An antibody Fv against an ArsR/SmtB family transcription factor

The starting design was an antibody Fv modelled on a metalloregulator of the ArsR/SmtB family from Micrococcales. It straddled one target helix, with VH reaching toward the N-terminal helix and VL toward a pair of strands. The structures and binding outcomes here are all in silico predictions, with nothing measured.

Target sequence: MREDLEPAAELFKVLSSASRLRLLRELERERSTVGSLAERTGLSQPLVSQHLRTLRSAGLVAVERIGREAHYSVADTHVTRIVDDAVRHALEG

Starting design: VH: QVQLVQSGAEVKKPGSSVKVSCKASGYTPALGPINWVRQAPGQGLEWIGQIFFWNGRTNYNAKFQGRVTITVDKSTTTAYMELSSLRSEDTAVYFCAGNNNNDNGNLMDYWGQGTTVTVSS VL: DIQMTQSPSSLSASVGDRVTITCKASQDVRDELAWYQQKPGKAPKFLIYYADRLAWGVPDRFSGSGSGTDFTLTISSLQPEDFATYFCQQILYLPLTFGQGTKLEIK

Computed backbone of the complex, before any changes:
Amino acid sequence: MREDLEPAAELFKVLSSASRLRLLRELERERSTVGSLAERTGLSQPLVSQHLRTLRSAGLVAVERIGREAHYSVADTHVTRIVDDAVRHALEG
Amino acid sequence: QVQLVQSGAEVKKPGSSVKVSCKASGYTPALGPINWVRQAPGQGLEWIGQIFFWNGRTNYNAKFQGRVTITVDKSTTTAYMELSSLRSEDTAVYFCAGNNNNDNGNLMDYWGQGTTVTVSS
Amino acid sequence: DIQMTQSPSSLSASVGDRVTITCKASQDVRDELAWYQQKPGKAPKFLIYYADRLAWGVPDRFSGSGSGTDFTLTISSLQPEDFATYFCQQILYLPLTFGQGTKLEIK
């Protein structure tokens, strides 16, 4: 059977945004709302919301209602480990 | 050119299981999910669950109480939905639906033609 | 679960009429709302996403509006092919949930 690399390639396209990497890193630390993420990252709420849609579409984040607000969390810990390794290597030190 | 082609109609007895297939063509199943939705005669639409092709992760509607299993065969680009312990109220048309755009993952852009499942004694 | 309630459940209208269908979510779903058209014996057809964006190929007589909990689908000048049942769907929270449908009958 031929090895299918297309899913991995598409995953790396999703991860190829510094903004989306930052959002995943923040969500790895704690479950967060769009507003909280916008404050912590300096990104606008519409832009955060759009990035979260991309991440949710790929199954990388999940959304849960807590009270009256949507809270986002990491849904795929394998991907967060890949991101952690890449960031650590890029920063070496 | 995305097509979702489902398996044919089924007549089942109460207590049995049914497995419906949904074959994608022209669909790039890289990251986006396939959803399963049913519609009882004369009724609205009810979401059953979804599966992400690339990592096999599933989300289920709790209403189905562990009676449903959604799987994927990546080599044939085919999703399956199996519903067990069938009851007469499970009589419905079962649809698969998906989205070929990663930015719209929970949207149902493309729909299969539907599979009629009739549960009767 | 987020309950989606449509109004009216059914209506009759004439070709050329302006038709309005509403959808109310039990909780704030922001703009995460889609609309579908379904004709008898057919699968639903994707019409509108994110409350007000037309899907590709959908005639511009269709429009959507709203955010939060209250949403509206409007057909500005009803055509014979618009006879169908219309469903709203929230896409923010799992389980994904649909309105009960609005059946549009053309006189």
């Amino acid at each position: 059977m031929r090895e299918d690399l297309e899913p991995a390639a598409e995953l790396f396209k999703v991860l190829s945004s510094a903004s989306r990497l930052r959002l995943l890193r923040e969500l790895e630390r704690e479950r967060s709302t769009v507003g909280s993420l916008a404050e912590r990252t300096g990104l606008s709420q519409p832009l955060v919301s759009q990035h979260l849609r991309t991440l949710r579409s790929a199954g990388l984040v999940a959304v849960e209602r807590i009270g009256r607000e949507a809270h986002y969390s990491v849904a795929d810990t394998h991907v967060t480990r890949i991101v952690d390794d890449a960031v650590r290597h890029a920063l070496e030190g | 050119q995305v097509q979702l082609v489902q398996s044919g109609a089924e007549v089942k007895k109460p207590g049995s299981s049914v497995k419906v297939s949904c074959k994608a063509s022209g669909y790039t199943p890289a990251l986006g999910p396939i959803n399963w939705v049913r519609q009882a005669p004369g009724q609205g639409l009810e979401w059953i669950g979804q599966i992400f092709f690339w990592n096999g992760r599933t989300n289920y509607n709790a209403k189905f109480q562990g009676r449903v299993t959604i799987t994927v065969d990546k080599s044939t680009t085919t999703a399956y939905m199996e519903l067990s312990s069938l009851r007469s109220e499970d009589t419905a048309v079962y649809f698969c639906a998906g989205n070929n755009n990663n930015d719209n993952g929970n949207l149902m852009d493309y729909w299969g033609q539907g599979t009629t499942v009739t549960v009767s004694s | 679960d987020i309950q989606m309630t449509q109004s009216p459940s059914s209506l009759s209208a004439s070709v050329g009429d302006r038709v309005t269908i509403t959808c109310k979510a039990s909780q704030d779903v922001r703009d995460e709302l889609a609309w579908y058209q379904q004709k008898p014996g057919k699968a639903p057809k994707f019409l509108i996403y994110y409350a007000d964006r037309l899907a590709w190929g959908v005639p511009d007589r269709f429009s959507g509006s709203g955010s939060g909990t209250d949403f509206t689908l409007t057909i500005s000048s009803l055509q014979p092919e618009d006879f169908a049942t219309y469903f709203c769907q929230q896409i923010l929270y799992l389980p994904l949930t649909f309105g009960q449908g609005t059946k549009l009958e053309i006189k």

Residues are numbered sequentially along each chain. VH Leu31, Phe52 and Trp54 covered a largely nonpolar patch including the target's Leu11, Val14, Ala58 and Leu60, while CDR-H3 hydrogen-bonded to target Thr54 and Ser57. VL Asp31 and Glu32 paired with target Arg53, Glu32 also reached Arg56, and VL Tyr93 lay across the strands. Each variant was built on the best design so far, called the template.

The first variant combined VH Asn55 to Asp, VH Asn102 to Gly and VL Arg53 to Leu, and came out far behind in the prediction. In the template, Asn55 had hydrogen-bonded to target Asp76, the Asn102 backbone had bonded to target Ser57, and VL Arg53 had sat near the target's own Arg53. The variant had no reliable pose. An acid facing Asp76 may have been repelled, though no swap was isolated.

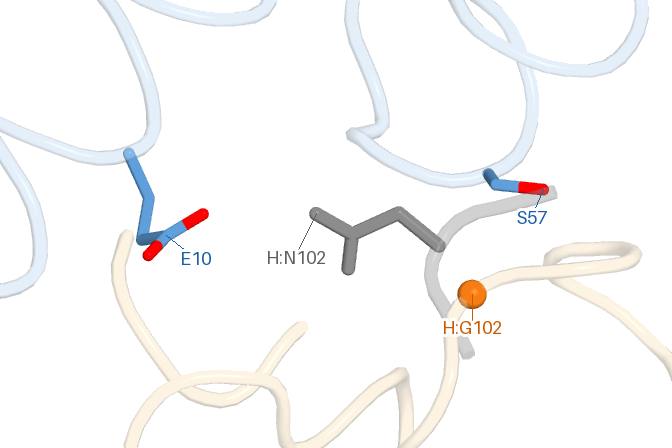
VH Asn102 to Gly, overlaid on the template's pose near target Glu10 and Ser57, with the old side chain gray, the new one orange and target residues blue. In every panel, a dashed line is a polar contact in that particular model; a bond that most other predictions lack is treated as absent in the text.

VH Asn106 to Tyr, in CDR-H3, ranked higher in the prediction. Asn had only grazed target Arg56, whereas Tyr packed against it, probably helped by the broad surface a ring offers arginine. Nearby, the VL Ile91 backbone gained a hydrogen bond to Arg56, while VL Glu32 lost its salt bridge there. This variant became the template.

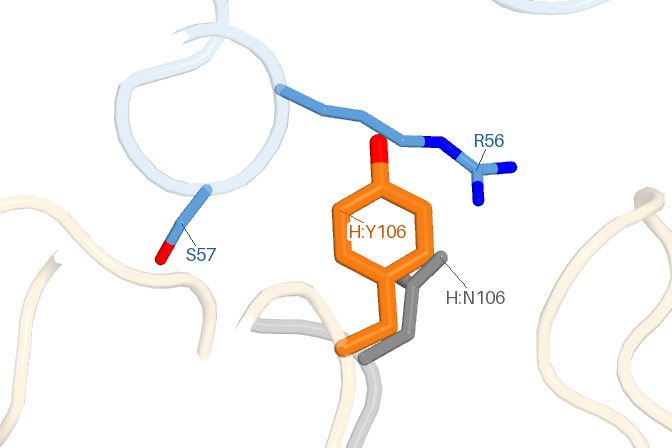
VH Asn106 to Tyr, with target Arg56 and Ser57.

For VL Leu92 to Phe, in CDR-L3, the predicted effect was negative. Leu had packed against target Ala70 and bonded to Arg56 through its backbone. Phe kept Ala70 and reached Tyr72, but that bond disappeared, as did those from VL Arg30 to target Tyr72 and VL Tyr93 to Ala70. The larger ring may have displaced its neighbours.

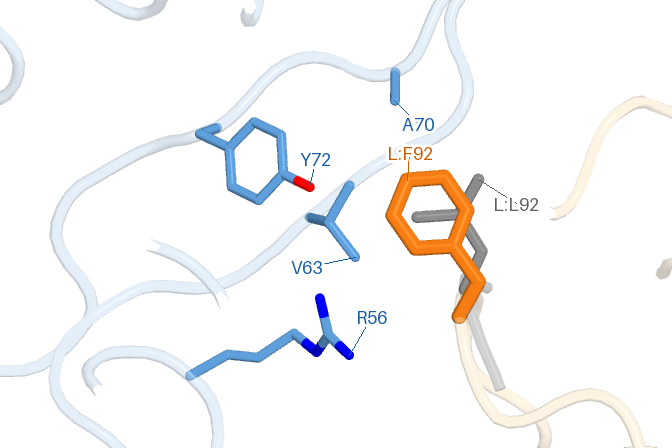
VL Leu92 to Phe, with target Arg56, Val63, Ala70 and Tyr72.

Together, VH Leu31 to Ile, VH Pro33 to Ser and VL Asp31 to Asn ranked far lower. Leu31, in CDR-H1, had nestled against target Pro7, Glu10, Leu11 and Ala58. Pro33 had brushed Ser57, and Asp31 had paired with target Arg53. The model could not place this variant confidently. Altered branching might have spoiled the fit at Leu31, but the swaps could not be separated.

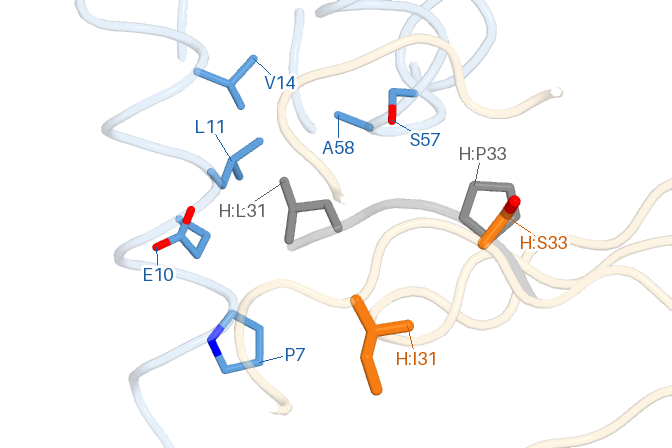
VH Leu31 to Ile and Pro33 to Ser, overlaid on the template's pose near target Glu10, Leu11, Ser57 and Ala58.

VH Tyr106 to Lys came out far behind in the prediction. Where Tyr had rested on target Arg56, Lys found no stable contact, and VH Asp103 and Arg57 lost their hydrogen bonds to the target. A positive charge was probably unwelcome beside this arginine-rich helix.

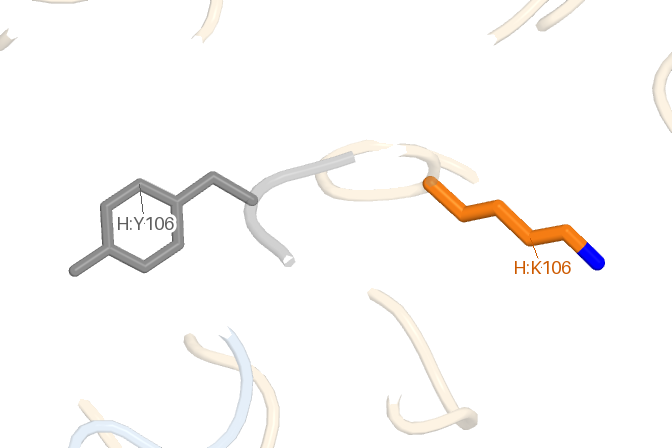
VH Tyr106 to Lys, with the old binder laid onto the new pose and no target residue close enough to draw.

A variant with VH Asn102 to Ser, VL Tyr50 to Val and VL Tyr93 to Leu ranked lower. Ser102 traded packing on target Val14 for a backbone bond to Ser57, and Val50 still lay against target Arg53. Leu93 kept Tyr's contacts with target Val63, Glu64 and Arg65 but lost both the packing and the hydrogen bond at Ala70, a plausible source of the decline.

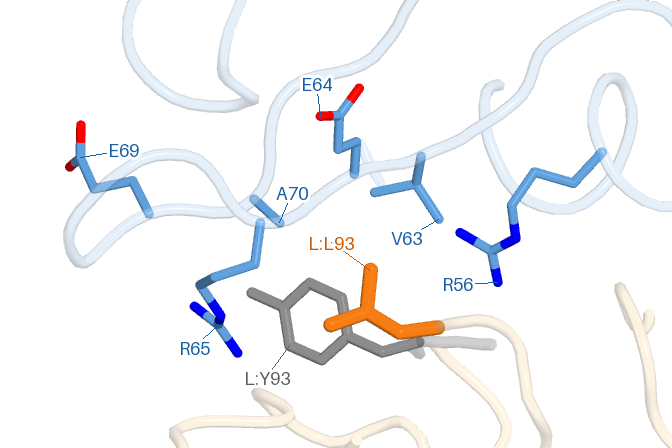
VL Tyr93 to Leu, with target Val63, Glu64, Arg65 and Ala70.

The predicted effect of VH Phe52 to Ala, in CDR-H2, was strongly negative. The ring had covered target Ala58 and Gly59, where the central helix turns into a loop, and without it no dependable pose emerged. Such small target residues leave backbone exposed, which a flat ring can presumably cover and a methyl group cannot.

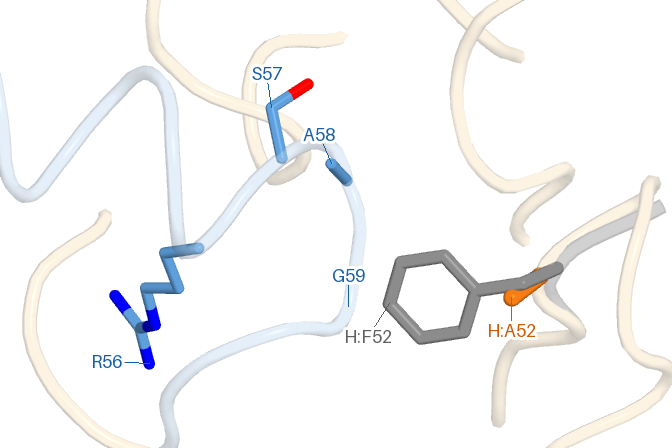
VH Phe52 to Ala, overlaid on the template's pose near target Ala58 and Gly59.

With VH Asn102 to Arg, VL Asp31 to Ile and VL Tyr50 to Phe, the prediction came out about level. Arg102 kept the contact with target Val14 and added a salt bridge to Glu10, packing on Thr54 and a backbone bond to Ser57. Ile31 gave up the salt bridge to target Arg53, while Phe50 packed there as Tyr had. Gains and losses may have cancelled, and the template stayed.

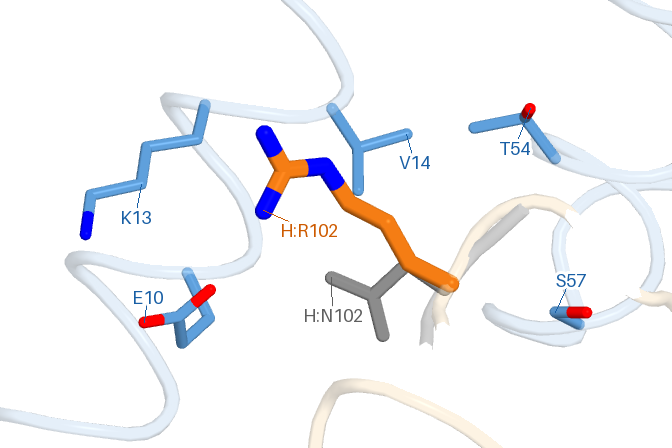
VH Asn102 to Arg, with target Glu10, Val14, Thr54 and Ser57.

VL Leu92 to Glu ranked far lower. Glu formed a salt bridge with target Arg56 but gave up Leu's backbone bond to that residue and its packing on Ala70. VH Asp103 also lost its bonds to target Gln50 and Thr54. The new charge pair apparently could not repay those losses, perhaps because a partly buried acid must shed water.

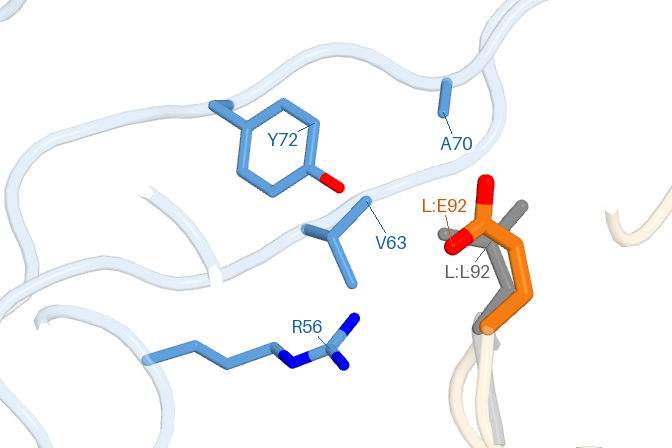
VL Leu92 to Glu, with target Arg56, Val63, Ala70 and Tyr72.

VL Tyr93 to Ile came out behind in the prediction. Ile held on to target Val63 and Arg65 but not Glu64 or Ala70, and the backbone bonds from VL Ile91 and Leu92 to Arg56 vanished. Like Leu earlier, it seemed to lack the reach and hydroxyl that let Tyr span both strands.

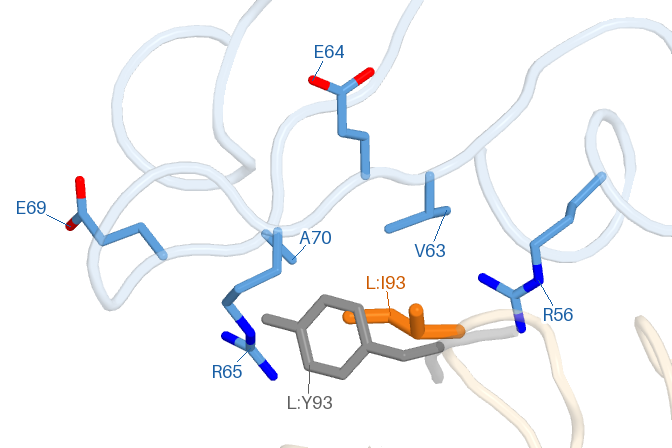
VL Tyr93 to Ile, with target Val63, Glu64, Arg65 and Ala70.

On its own, VL Tyr50 to Val, in CDR-L2, left the prediction essentially unchanged. Both side chains packed against target Arg53, so a ring appeared unnecessary here. This suggested that the earlier variant containing Val50 had suffered from its other swaps. The template kept Tyr.

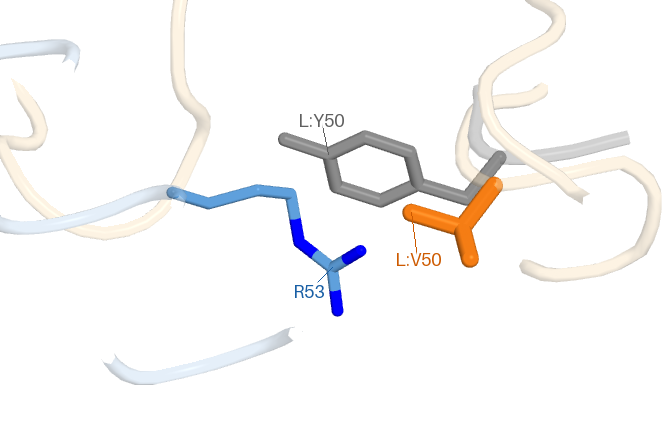
VL Tyr50 to Val, with target Arg53.

The combination of VH Phe52 to Ser, VH Tyr106 to Phe and VL Tyr93 to Ser had a large negative predicted effect. The original rings had covered target Ala58 and Gly59, Arg56, and the strands, respectively, and the variant's placement was uncertain. Shrinking Phe52 or Tyr93 had each hurt alone, so little could be concluded about Phe106.

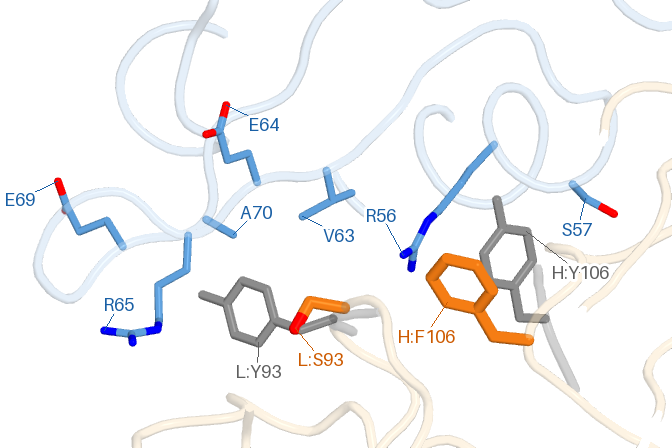
VL Tyr93 to Ser and VH Tyr106 to Phe, overlaid on the template's pose near target Arg56, Val63, Arg65 and Ala70.

VH Phe52 to Pro, VL Ile91 to Val and VL Tyr93 to Val together ranked far lower, with no trustworthy pose. Ile91 had bonded to target Arg56 through its backbone, which Val could in principle also do. Losing the rings over target Gly59 and the strands seemed the likelier explanation.

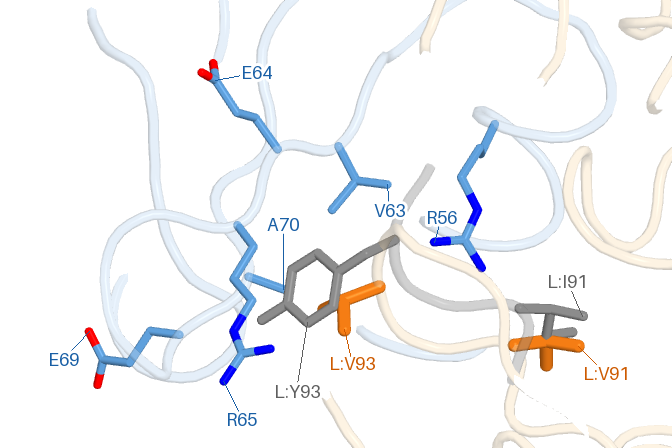
VL Tyr93 to Val and Ile91 to Val, with target Arg56, Val63, Arg65 and Ala70.

A variant carrying VH Pro33 to Met, VH Tyr106 to Pro and VL Arg30 to Pro came out ahead in the prediction. Pro106 packed against target Arg53, Arg56 and Ser57, where Tyr had packed only on Arg56. VH Asn99 and Asn102 gained hydrogen bonds to Ser57, and VH Trp54 reached Asp76. Neither Met33 nor Pro30 touched the target consistently, so Arg30's bond to target Tyr72 was lost. A compact proline may have seated CDR-H3 closer to the helix, but the credit belonged to the set. All three swaps entered the template.

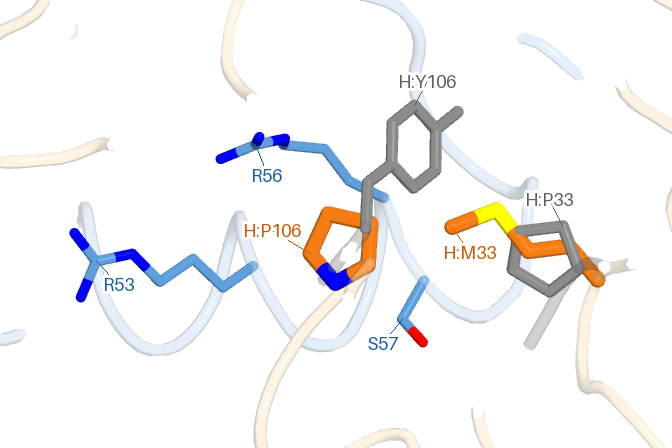
VH Tyr106 to Pro and Pro33 to Met, with target Arg53, Arg56 and Ser57.

VH Phe52 to Ile, VH Arg57 to Leu and VL Glu32 to Arg fell far behind in the prediction and yielded no convincing pose. The swaps removed the ring over target Ala58 and Gly59, the Arg57 hydrogen bond to the Gly59 backbone, and an acid paired with target Arg53 and Arg56. Facing those arginines with another was probably repulsive, though any of the changes could have contributed.

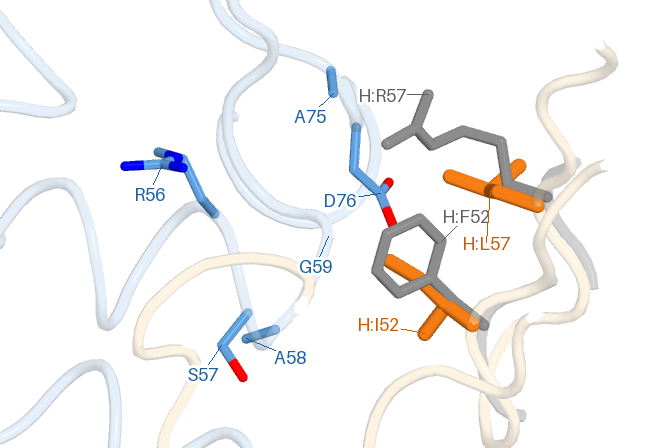
VH Phe52 to Ile and Arg57 to Leu, overlaid on the template's pose near target Ala58, Gly59, Ala75 and Asp76.

For VH Asp103 to Glu, VH Pro106 to Ile and VL Arg53 to His, the predicted effect was negative. Glu103, like Asp, only skimmed target Thr54. His53 removed a positive charge near target Arg53 but made no lasting contact. Ile106 merely brushed Ser57, and the VH Asn99 bond there was lost, consistent with proline fitting this spot better.

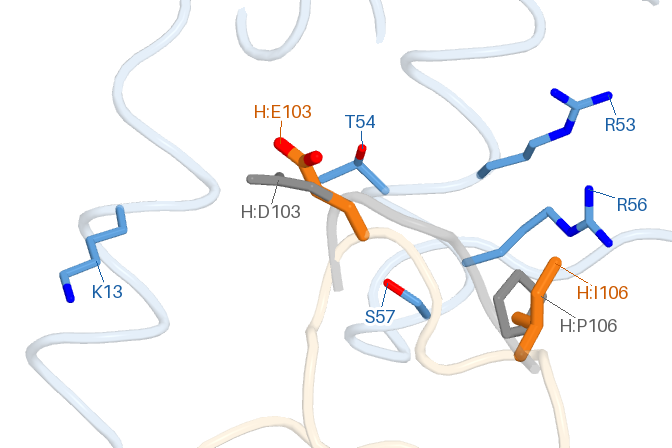
VH Pro106 to Ile and Asp103 to Glu, with target Arg53, Thr54, Arg56 and Ser57.

The best design overall therefore differed from the start by VH Met33, VH Pro106 and VL Pro30. It ranked far higher than the start in predicted binding, with a confidently modelled interface.

Final design: VH: QVQLVQSGAEVKKPGSSVKVSCKASGYTPALGMINWVRQAPGQGLEWIGQIFFWNGRTNYNAKFQGRVTITVDKSTTTAYMELSSLRSEDTAVYFCAGNNNNDNGPLMDYWGQGTTVTVSS VL: DIQMTQSPSSLSASVGDRVTITCKASQDVPDELAWYQQKPGKAPKFLIYYADRLAWGVPDRFSGSGSGTDFTLTISSLQPEDFATYFCQQILYLPLTFGQGTKLEIK

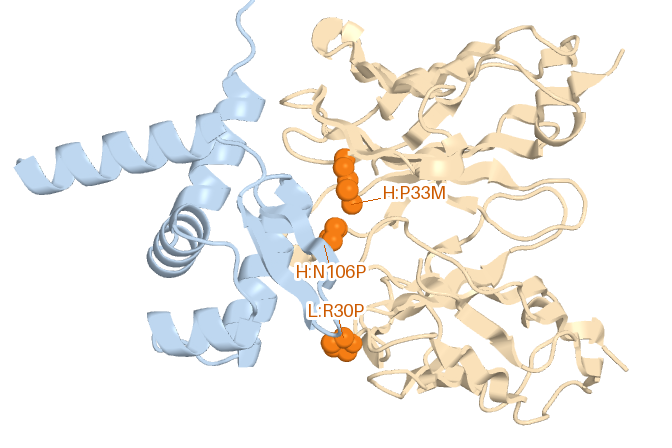
The final complex, with the target pale blue, the binder pale orange and side chains that differ from the start as orange spheres.

Against this target, the predictions favored a Phe at VH 52 over target Ala58 and Gly59, flanked by VH Leu31 and Trp54 on the nonpolar patch. They favored an uncharged side chain at VH 106 that packs against target Arg56, with Pro in the best design, and hydrogen bonds from CDR-H3 to Ser57. On VL, they favored Tyr93 across the strands, Leu at 92 and, less directly tested, an acid at 32 facing the target's arginines, while position 50 tolerated a smaller side chain. They disfavored shrinking VH Phe52 or VL Tyr93, placing Lys at VH 106, and putting Phe or Glu at VL 92, even when the swap added a contact.